# Mutating a minibinder against a Pseudomonas DUF7079 protein

The target is a DUF7079 domain-containing protein from Pseudomonas, and the sequence here may cover only one domain of it. The binding site spans helices and loops, where acidic side chains lie among tryptophans.

Target sequence: MNERITSVKPEPAAAPAPQMTPEQRHQVRVAMSDAFVDTHIEFLWIARHLVGFDRELLKEIFYSEVAPACYGNIMTPVPPIWTGFDETWLQEEIEESLQARRDSWWRRQIDRFLNATWVWFFCKEIWAEIVEALDQAEAEQQPE

Starting design, an 89-residue minibinder: QLPEVTVAAGEEAVVRVRLDRLGTARVRVPIDSPVEILEVTLERLDTGDTRTRIINRKYAAGDTVTMMMYLPDPTPGDAVLRVRARRVN

Computed backbone of the complex, before any changes:
């Protein structure tokens, strides 16, 4: 009947933001990971992959999934040379972290604390750049 | 569905890809023998615009790598993706 599942009027309760499929979540994760490369960062390209999703969901994915996977590796004493992230590595790293949080209440509490403090502190400027670019990307796709 | 390219150690694997409306291409790279992928280059044919990603990552036989590559211009078009790899001893 409602093949896209967004059929209910008014849409706010039934589709508060489009539900993100696993493939869409993977695309969002890969796009966001490009903000952690050691070359020029194309924030507008990143943002174009994020248009249409709830920003609170995007923020949660960024701070709890992508940034912990990507920024923690950069914090080593020997700086890595990254110009991009392997999609397979990224997916495996994030899923491993999510599984650890599901399996351990203590890991979940530690990650919640670190994501809200340490990860936020080091990545908030990156997130601000993504949001600024997202405003621009949304304006590009608005018919006016 | 995705274009595939097989890499041989010591050679550059080449595949023609189509950039989507975001300037992005995805490619599958099935790994037949242990290799280290050193870099991936995407070149847009009509402009010559090029972007290179350094990977430096080892893969085992049986792995399949999916790579997303893009150029900043969000225009559809034809491009060539090149994968350079070496043998892992």
């Amino acid at each position: 009947m409602n093949e896209r599942i967004t059929s209910v009027k008014p849409e706010p309760a039934a589709a508060p933001a489009p539900q993100m499929t696993p493939e869409q979540r993977h695309q969002v994760r890969v796009a966001m990971s490009d903000a952690f490369v050691d070359t020029h960062i194309e924030f507008l390209w990143i943002a174009r992959h994020l248009v249409g999703f709830d920003r609170e969901l995007l923020k949660e994915i960024f701070y709890s999934e992508v940034a912990p996977a990507c920024y923690g590796n950069i914090m080593t004493p020997v700086p890595p040379i990254w110009t991009g992230f392997d999609e397979t590595w990224l997916q495996e790293e994030i899923e491993e972290s999510l599984q650890a949080r599901r399996d351990s209440w203590w890991r979940r509490q530690i990650d919640r604390f670190l994501n809200a403090t340490w990860v936020w502190f080091f990545c908030k400027e990156i997130w601000a750049e993504i949001v600024e670019a997202l405003d621009q990307a949304e304006a590009e796709q608005q018919p006016e | 569905q995705l274009p595939e390219v097989t890499v041989a150690a010591g050679e550059e694997a080449v595949v023609r890809v189509r950039l989507d409306r975001l300037g992005t291409a995805r490619v599958r790279v099935p790994i037949d023998s242990p290799v280290e992928i050193l870099e991936v280059t995407l070149e847009r044919l009509d402009t010559g615009d090029t972007r290179t990603r350094i990977i430096n990552r080892k893969y085992a036989a049986g792995d399949t790598v999916t790579m997303m590559m893009y150029l900043p211009d969000p225009t559809p078009g034809d491009a060539v993706l090149r994968v350079r790899a070496r043998r892992v001893n």

At the start, binder Arg51 and Arg53 on strand 4 form salt bridges with target Asp34, and binder Arg26 on strand 2 pairs with target Glu87. Binder Thr24, Met68 and Tyr70 gather around Trp45 on a target helix, while binder loops reach target Arg48, Asp86 and Trp89.

All structures and binding outcomes here are computed, and none is measured. Each variant is built on the working design, the best one so far, and compared with it.

## Arg51Asn + Met68His

The Arg51Asn + Met68His variant is predicted to be a worse binder than the starting design, which stays in place. Binder Arg51 gives up the charge that pairs with target Asp34. On strand 5, a polar ring replaces the flexible methionine lying against target Val30, Trp45 and Glu87. The variant has no reliable pose, and the effects of the two mutations cannot be separated.

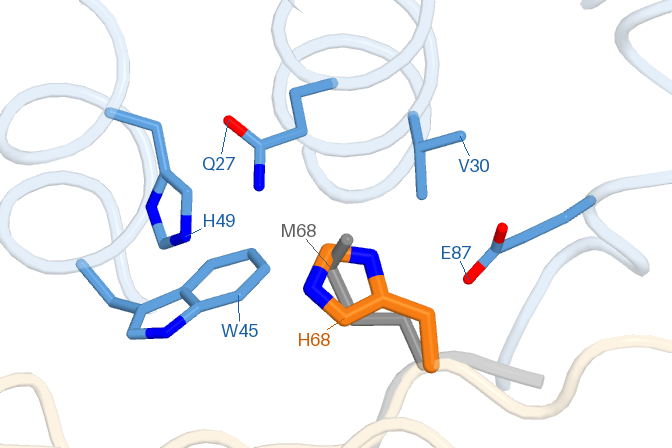
Met68His overlaid on the earlier pose, with the old side chain gray, the new one orange, and target Val30, Trp45 and Glu87 blue. In every panel, a dashed line is a polar contact in that particular model; the text goes by what most predictions agree on, which may be fewer bonds.

## Tyr59His

With Tyr59His, the binder is predicted to grip the target better, and this becomes the working design. The loop tyrosine hydrogen-bonds to target Asp86, whereas histidine only grazes it. Elsewhere, binder Ile54 gains a backbone-to-backbone hydrogen bond with target Thr83. The benefit may be indirect, with the smaller ring letting strand 4 settle against the target loop.

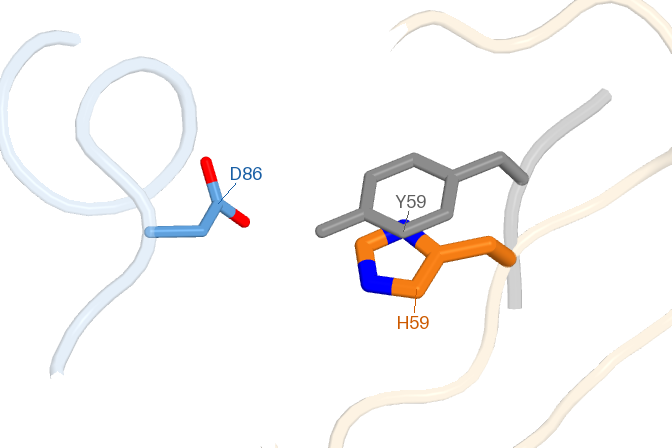
Tyr59His beside target Asp86.

## Arg26His

The Arg26His variant is expected to bind less tightly than the working design and is dropped. From strand 2, the arginine now forms salt bridges with target Glu23 and Glu87, while histidine merely brushes target Gln27. A shorter, mostly neutral side chain probably lacks both the reach and the charge for these glutamates.

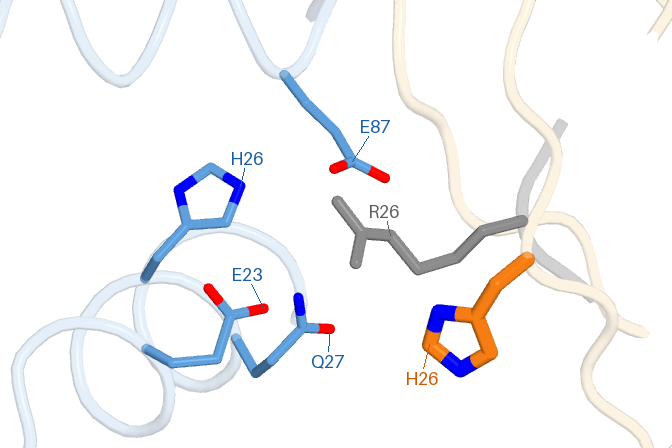
Arg26His with target Glu23, Gln27 and Glu87.

## Arg53Glu

The predicted outcome for Arg53Glu is far looser binding, so the arginine stays. This strand 4 residue forms a salt bridge with target Asp34, rests against target Thr83 and hydrogen-bonds to its backbone. The variant cannot be placed with confidence, but repulsion between the new glutamate and Asp34 is a plausible cause.

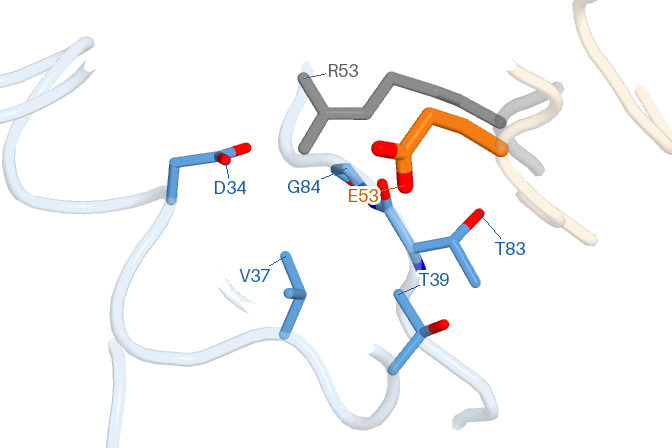
Arg53Glu overlaid on the earlier pose, near target Asp34, Thr83 and Gly84.

## Met67Phe

In silico, Met67Phe should lower affinity sharply, and it is not kept. The strand 5 methionine makes only glancing contact with target Glu87, and the variant has no dependable pose. So faint a contact does not explain the loss, though a rigid ring might disturb a strand whose neighbouring residues meet the target.

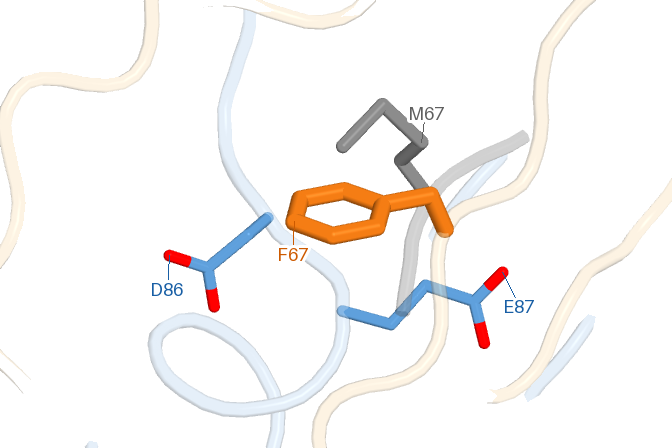
Met67Phe near target Asp86 and Glu87.

## Ile54Arg + Pro74His

With Ile54Arg + Pro74His, predicted binding goes down steeply, and both mutations are discarded. Binder Ile54 on strand 4 bonds to target Thr83 through its backbone, and binder Pro74, in a loop, leans on target Arg48. No clear pose emerges for the variant. Arginine could in principle make the same backbone bonds, so any harm there may be indirect, and either mutation could be responsible.

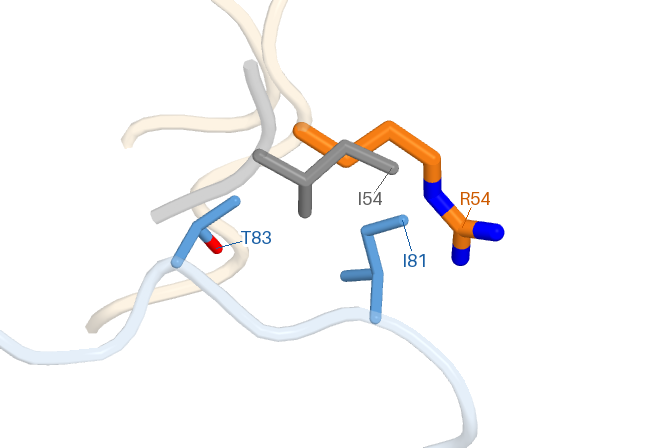
Ile54Arg beside target Ile81 and Thr83.

## His59Phe

The His59Phe variant is modelled as a far worse binder than the working design, so histidine remains. Its light contact with target Asp86 gives way to an uncertain pose. Tyrosine and histidine both offer a hydrogen-bonding group that phenylalanine lacks, which suggests that this loop position needs some polarity beside the aspartate.

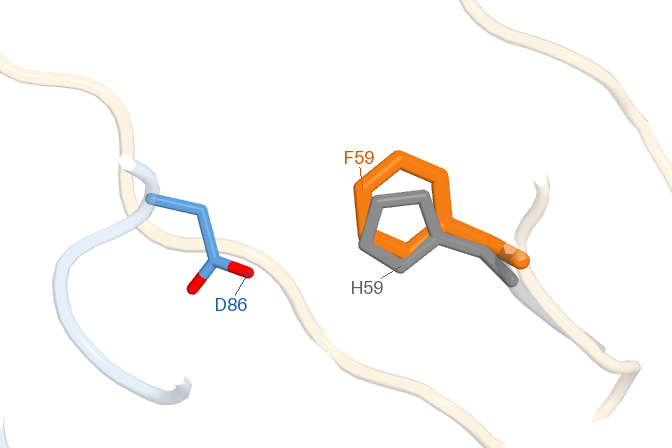
His59Phe overlaid on the earlier pose, next to target Asp86.

## Pro74Gln

With Pro74Gln, the computed grip on the target improves, and the mutation joins Tyr59His in the working design. Proline simply rests against target Arg48. Glutamine keeps that contact, adds a hydrogen bond to Arg48 and also lies against target Trp45. Its length and neutral amide seem well suited to this helix face. Elsewhere, binder Asn56 gains a backbone hydrogen bond to target Trp82, while binder Arg51 loses a salt bridge it had formed with target Glu42.

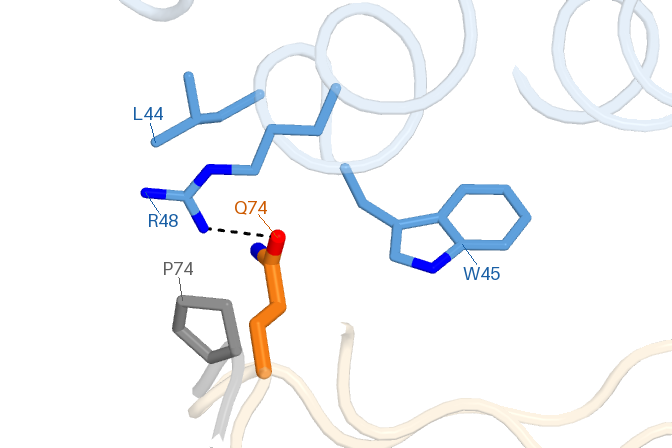
Pro74Gln with target Leu44, Trp45 and Arg48.

## Gln74Glu

The Gln74Glu variant is expected to bind less tightly than the working design and is set aside. Glutamate stays against target Arg48 and turns the hydrogen bond into a salt bridge, but the contact with target Trp45 disappears. The charge pair apparently fails to repay the lost packing and the cost of stripping water from a carboxylate.

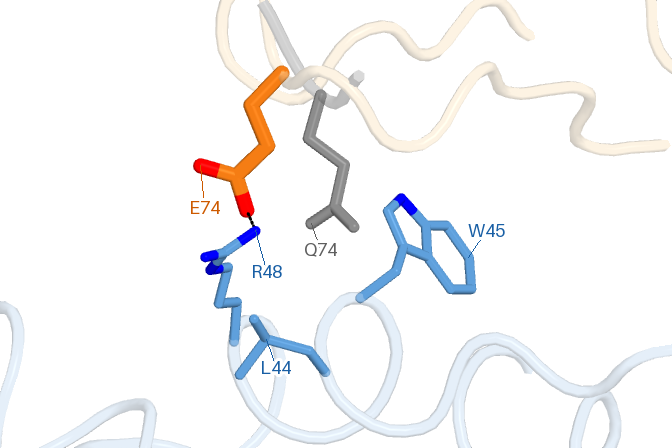
Gln74Glu with target Leu44, Trp45 and Arg48.

## Gln74Phe

The modelled outcome for Gln74Phe is a far looser binder, so glutamine is retained. Phenylalanine cannot reproduce the hydrogen bond to target Arg48, and the variant finds no convincing pose. Taken together, the variants at this loop position suggest that it works best when a hydrogen bond to Arg48 comes with packing against target Trp45.

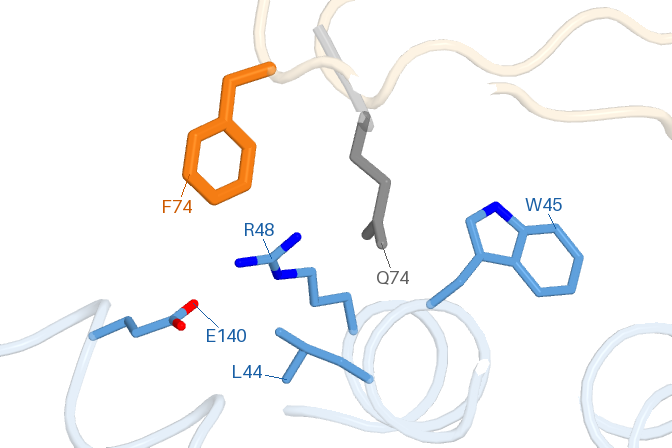
Gln74Phe overlaid on the earlier pose, near target Leu44, Trp45, Arg48 and Glu140.

## Ile55Val

In silico, Ile55Val should greatly reduce affinity, and it is rejected. The strand 4 isoleucine sits against target Asp86, and with valine the binder's placement becomes uncertain. Valine is just one carbon smaller, so the fit may be very close here, although this contact alone hardly accounts for so large a drop.

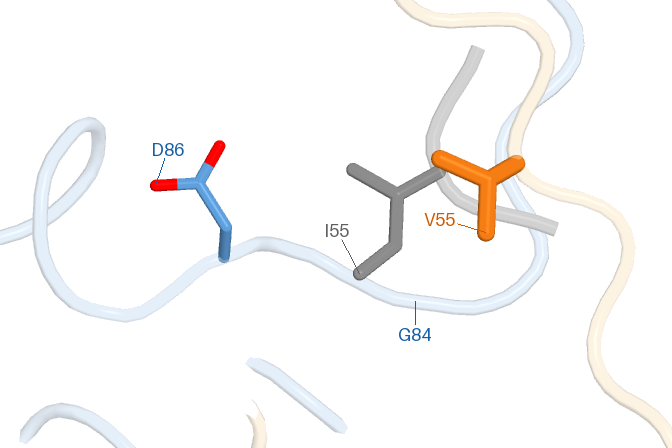
Ile55Val overlaid on the earlier pose, by target Gly84 and Asp86.

## Pro72Asn

Predicted binding falls a long way with Pro72Asn, so the proline stays. This loop residue only skims target Glu42, and the variant has no trustworthy pose. The contacts say little about why. Proline restricts the backbone and may hold the loop in shape between binder Tyr70 and Gln74.

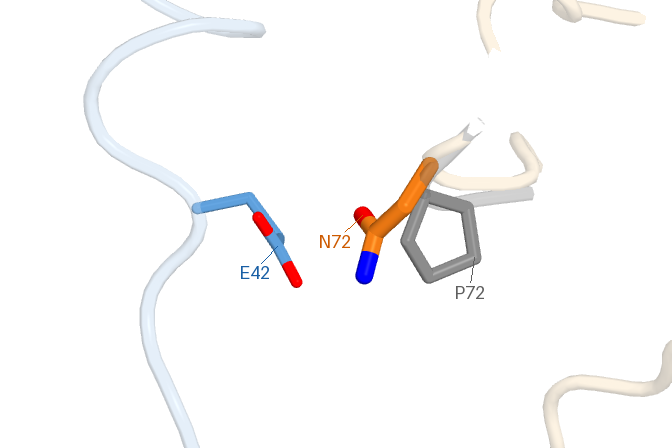
Pro72Asn overlaid on the earlier pose, beside target Glu42.

## Thr24Ile

The Thr24Ile variant is predicted to be a much poorer binder than the working design and is dropped. The strand 2 threonine hydrogen-bonds to target Trp45, whereas the variant cannot be positioned reliably. Isoleucine keeps the branched shape that suits a strand but has no hydroxyl, pointing to that hydrogen bond as the likely loss.

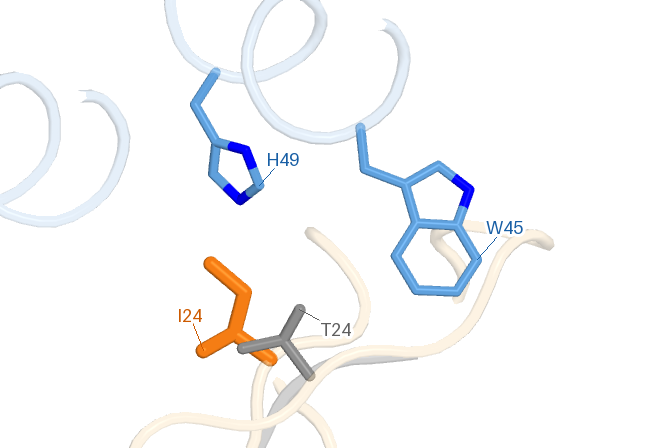
Thr24Ile with target Trp45 and His49.

## Thr64Asn + Met67Asn

With Thr64Asn + Met67Asn, the modelled grip is far worse, and neither mutation is kept. The original strand 5 residues lightly touch target Thr88 and Glu87, respectively, and the variant's pose is unresolved. Asparagine favors strands less than either residue, so the strand may be destabilized, but the loss cannot be assigned to one position.

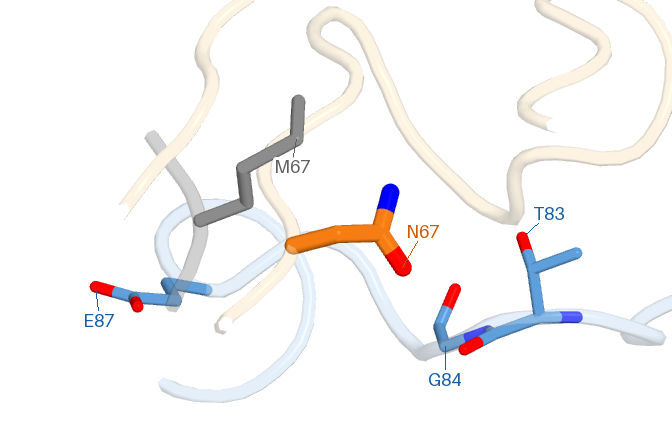
Met67Asn near target Thr83, Gly84 and Glu87.

## Arg57Lys

The Arg57Lys variant is expected to bind far less tightly than the working design, which keeps its arginine. That loop residue lies against target Trp82 and Trp89 and forms a salt bridge with target Asp86. Lysine preserves the charge but yields no credible pose. The flat guanidinium group probably matters because it can meet aromatic rings and a carboxylate at once.

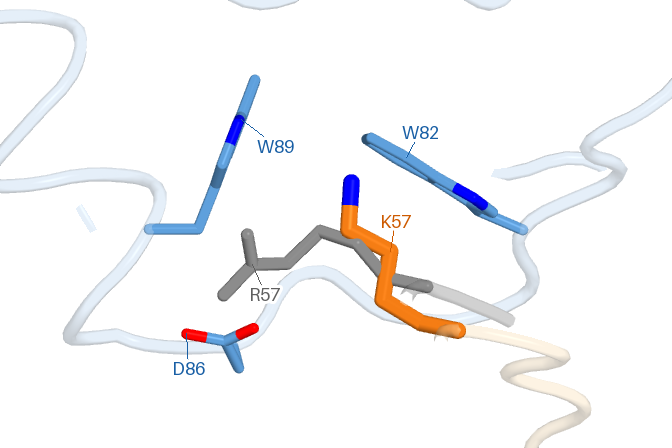
Arg57Lys overlaid on the earlier pose, among target Trp82, Asp86 and Trp89.

## Thr66Ile

The computed outcome for Thr66Ile is much looser binding, and the mutation is discarded. On strand 5, threonine nestles against target Glu87, and their backbones share a hydrogen bond. The variant has no well-defined pose. A larger, nonpolar side chain may fit poorly beside the glutamate and keep the backbones apart.

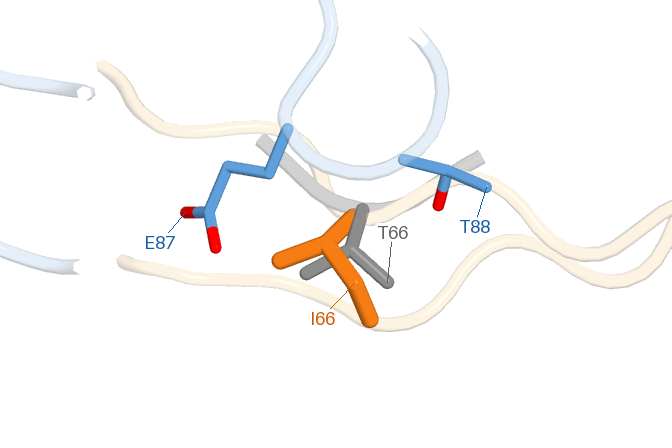
Thr66Ile overlaid on the earlier pose, by target Glu87 and Thr88.

## Arg26Lys

In silico, Arg26Lys should cut affinity heavily, so it is not carried forward. The arginine bridges to target Glu23 and Glu87, while lysine leaves the pose in doubt. Since histidine also fares worse here, the position seems to need arginine's reach and broad hydrogen-bonding head as well as positive charge.

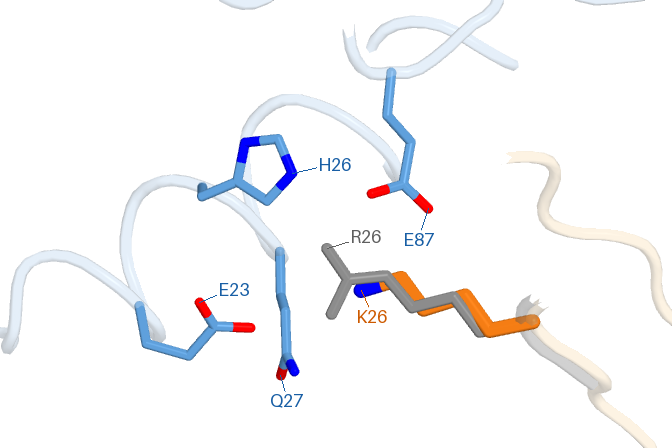
Arg26Lys overlaid on the earlier pose, with target Glu23, Gln27 and Glu87.

## Arg51Asn

With Arg51Asn alone, predicted binding drops steeply, and the working design is unchanged. By now this strand 4 arginine only brushes target Asp34, His40 and Glu42, yet the variant has no reliable pose. Those contacts do not explain the drop, though longer-range attraction to the acidic patch might. The background differs from that of Arg51Asn + Met68His, so this does not isolate the effect of Met68His.

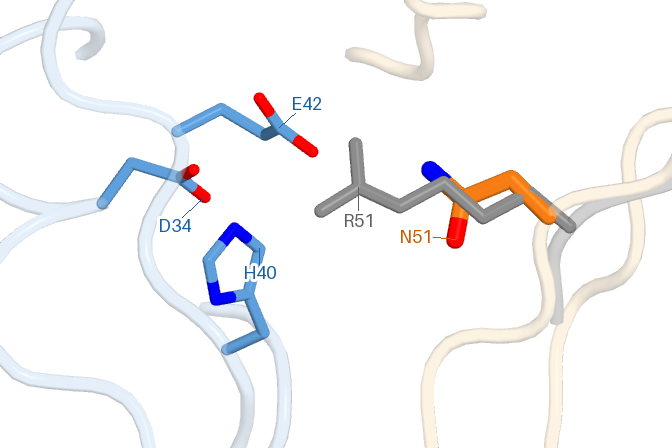
Arg51Asn overlaid on the earlier pose, near target Asp34, His40 and Glu42.

## Lys58Arg + Ala60Ile

The Lys58Arg + Ala60Ile variant is predicted to be a far better binder and becomes the working design. Neither original loop residue has a steady contact with the target. Afterwards, the backbone of binder Arg58 hydrogen-bonds to target Trp89, and binder Ile60 grazes target Asp86 and Trp89.

Other contacts shift too. Binder Arg51 and Arg53 now lie against target Trp82, and binder Ile54 meets target Ile81 while losing its backbone pairing with target Thr83. Binder Leu22 leaves target His49, and binder Arg26 loses its salt bridge to target Glu23. The new side chains touch little themselves, so the gain may come from a reshaped loop that reseats the binder. Neither mutation can be credited alone.

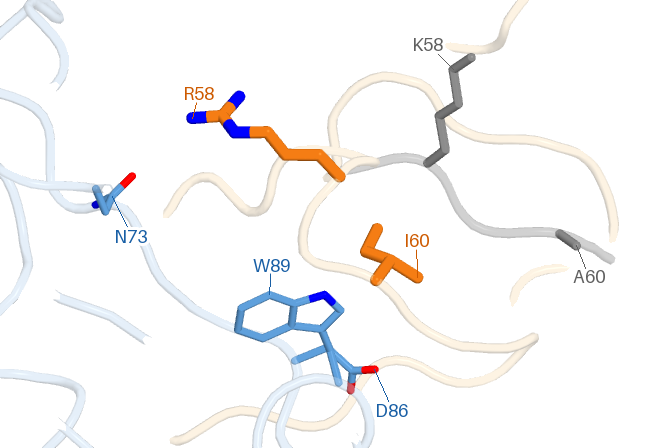
Lys58Arg + Ala60Ile with the old binder overlaid on the new pose, near target Asn73, Asp86 and Trp89.

## The resulting design

The best design overall carries Lys58Arg + Tyr59His + Ala60Ile + Pro74Gln. It is predicted to bind far better than the start, and its interface is modelled with confidence.

Final sequence: QLPEVTVAAGEEAVVRVRLDRLGTARVRVPIDSPVEILEVTLERLDTGDTRTRIINRRHIAGDTVTMMMYLPDQTPGDAVLRVRARRVN

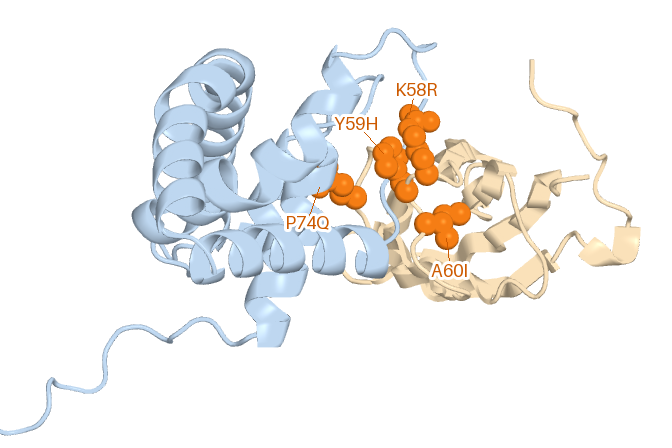
The whole final complex, with the target pale blue, the binder pale orange and the side chains that differ from the start as orange spheres.

## What this target wants from a binder

The predictions favor arginines facing the target's acids and tryptophans. Binder Arg26 pairs with target Glu87 and binder Arg53 with target Asp34, while Arg53 and binder Arg51 both cover target Trp82. Arginine is also preferred to lysine at binder position 57, although that comparison predates the last loop change.

Along the target helix bearing Trp45 and Arg48, they favor neutral hydrogen-bonding side chains: threonine at binder position 24 and glutamine at 74. Binder Leu22, Met68 and Tyr70 supply the surrounding packing, and Tyr70 also hydrogen-bonds to target Asp34, but none of these is mutated on its own.

The target stretch from Ile81 to Trp89 is held largely through the backbones of binder Ile54, Arg58, His59, Ala61 and Thr66. Here the predictions favor a small polar ring at binder position 59, flanked by Arg58 and Ile60 together, with Ile55 and Thr66 left in place.

They disfavor an acid facing target Asp34, lysine as a stand-in for binder Arg26 or Arg57, phenylalanine at binder positions 59, 67 or 74, and isoleucine in place of binder Thr24 or Thr66. Even lightly contacting residues such as binder Met67 and Pro72 prove sensitive. Every predicted gain comes from the binder's loops, while every variant that alters a strand fares worse.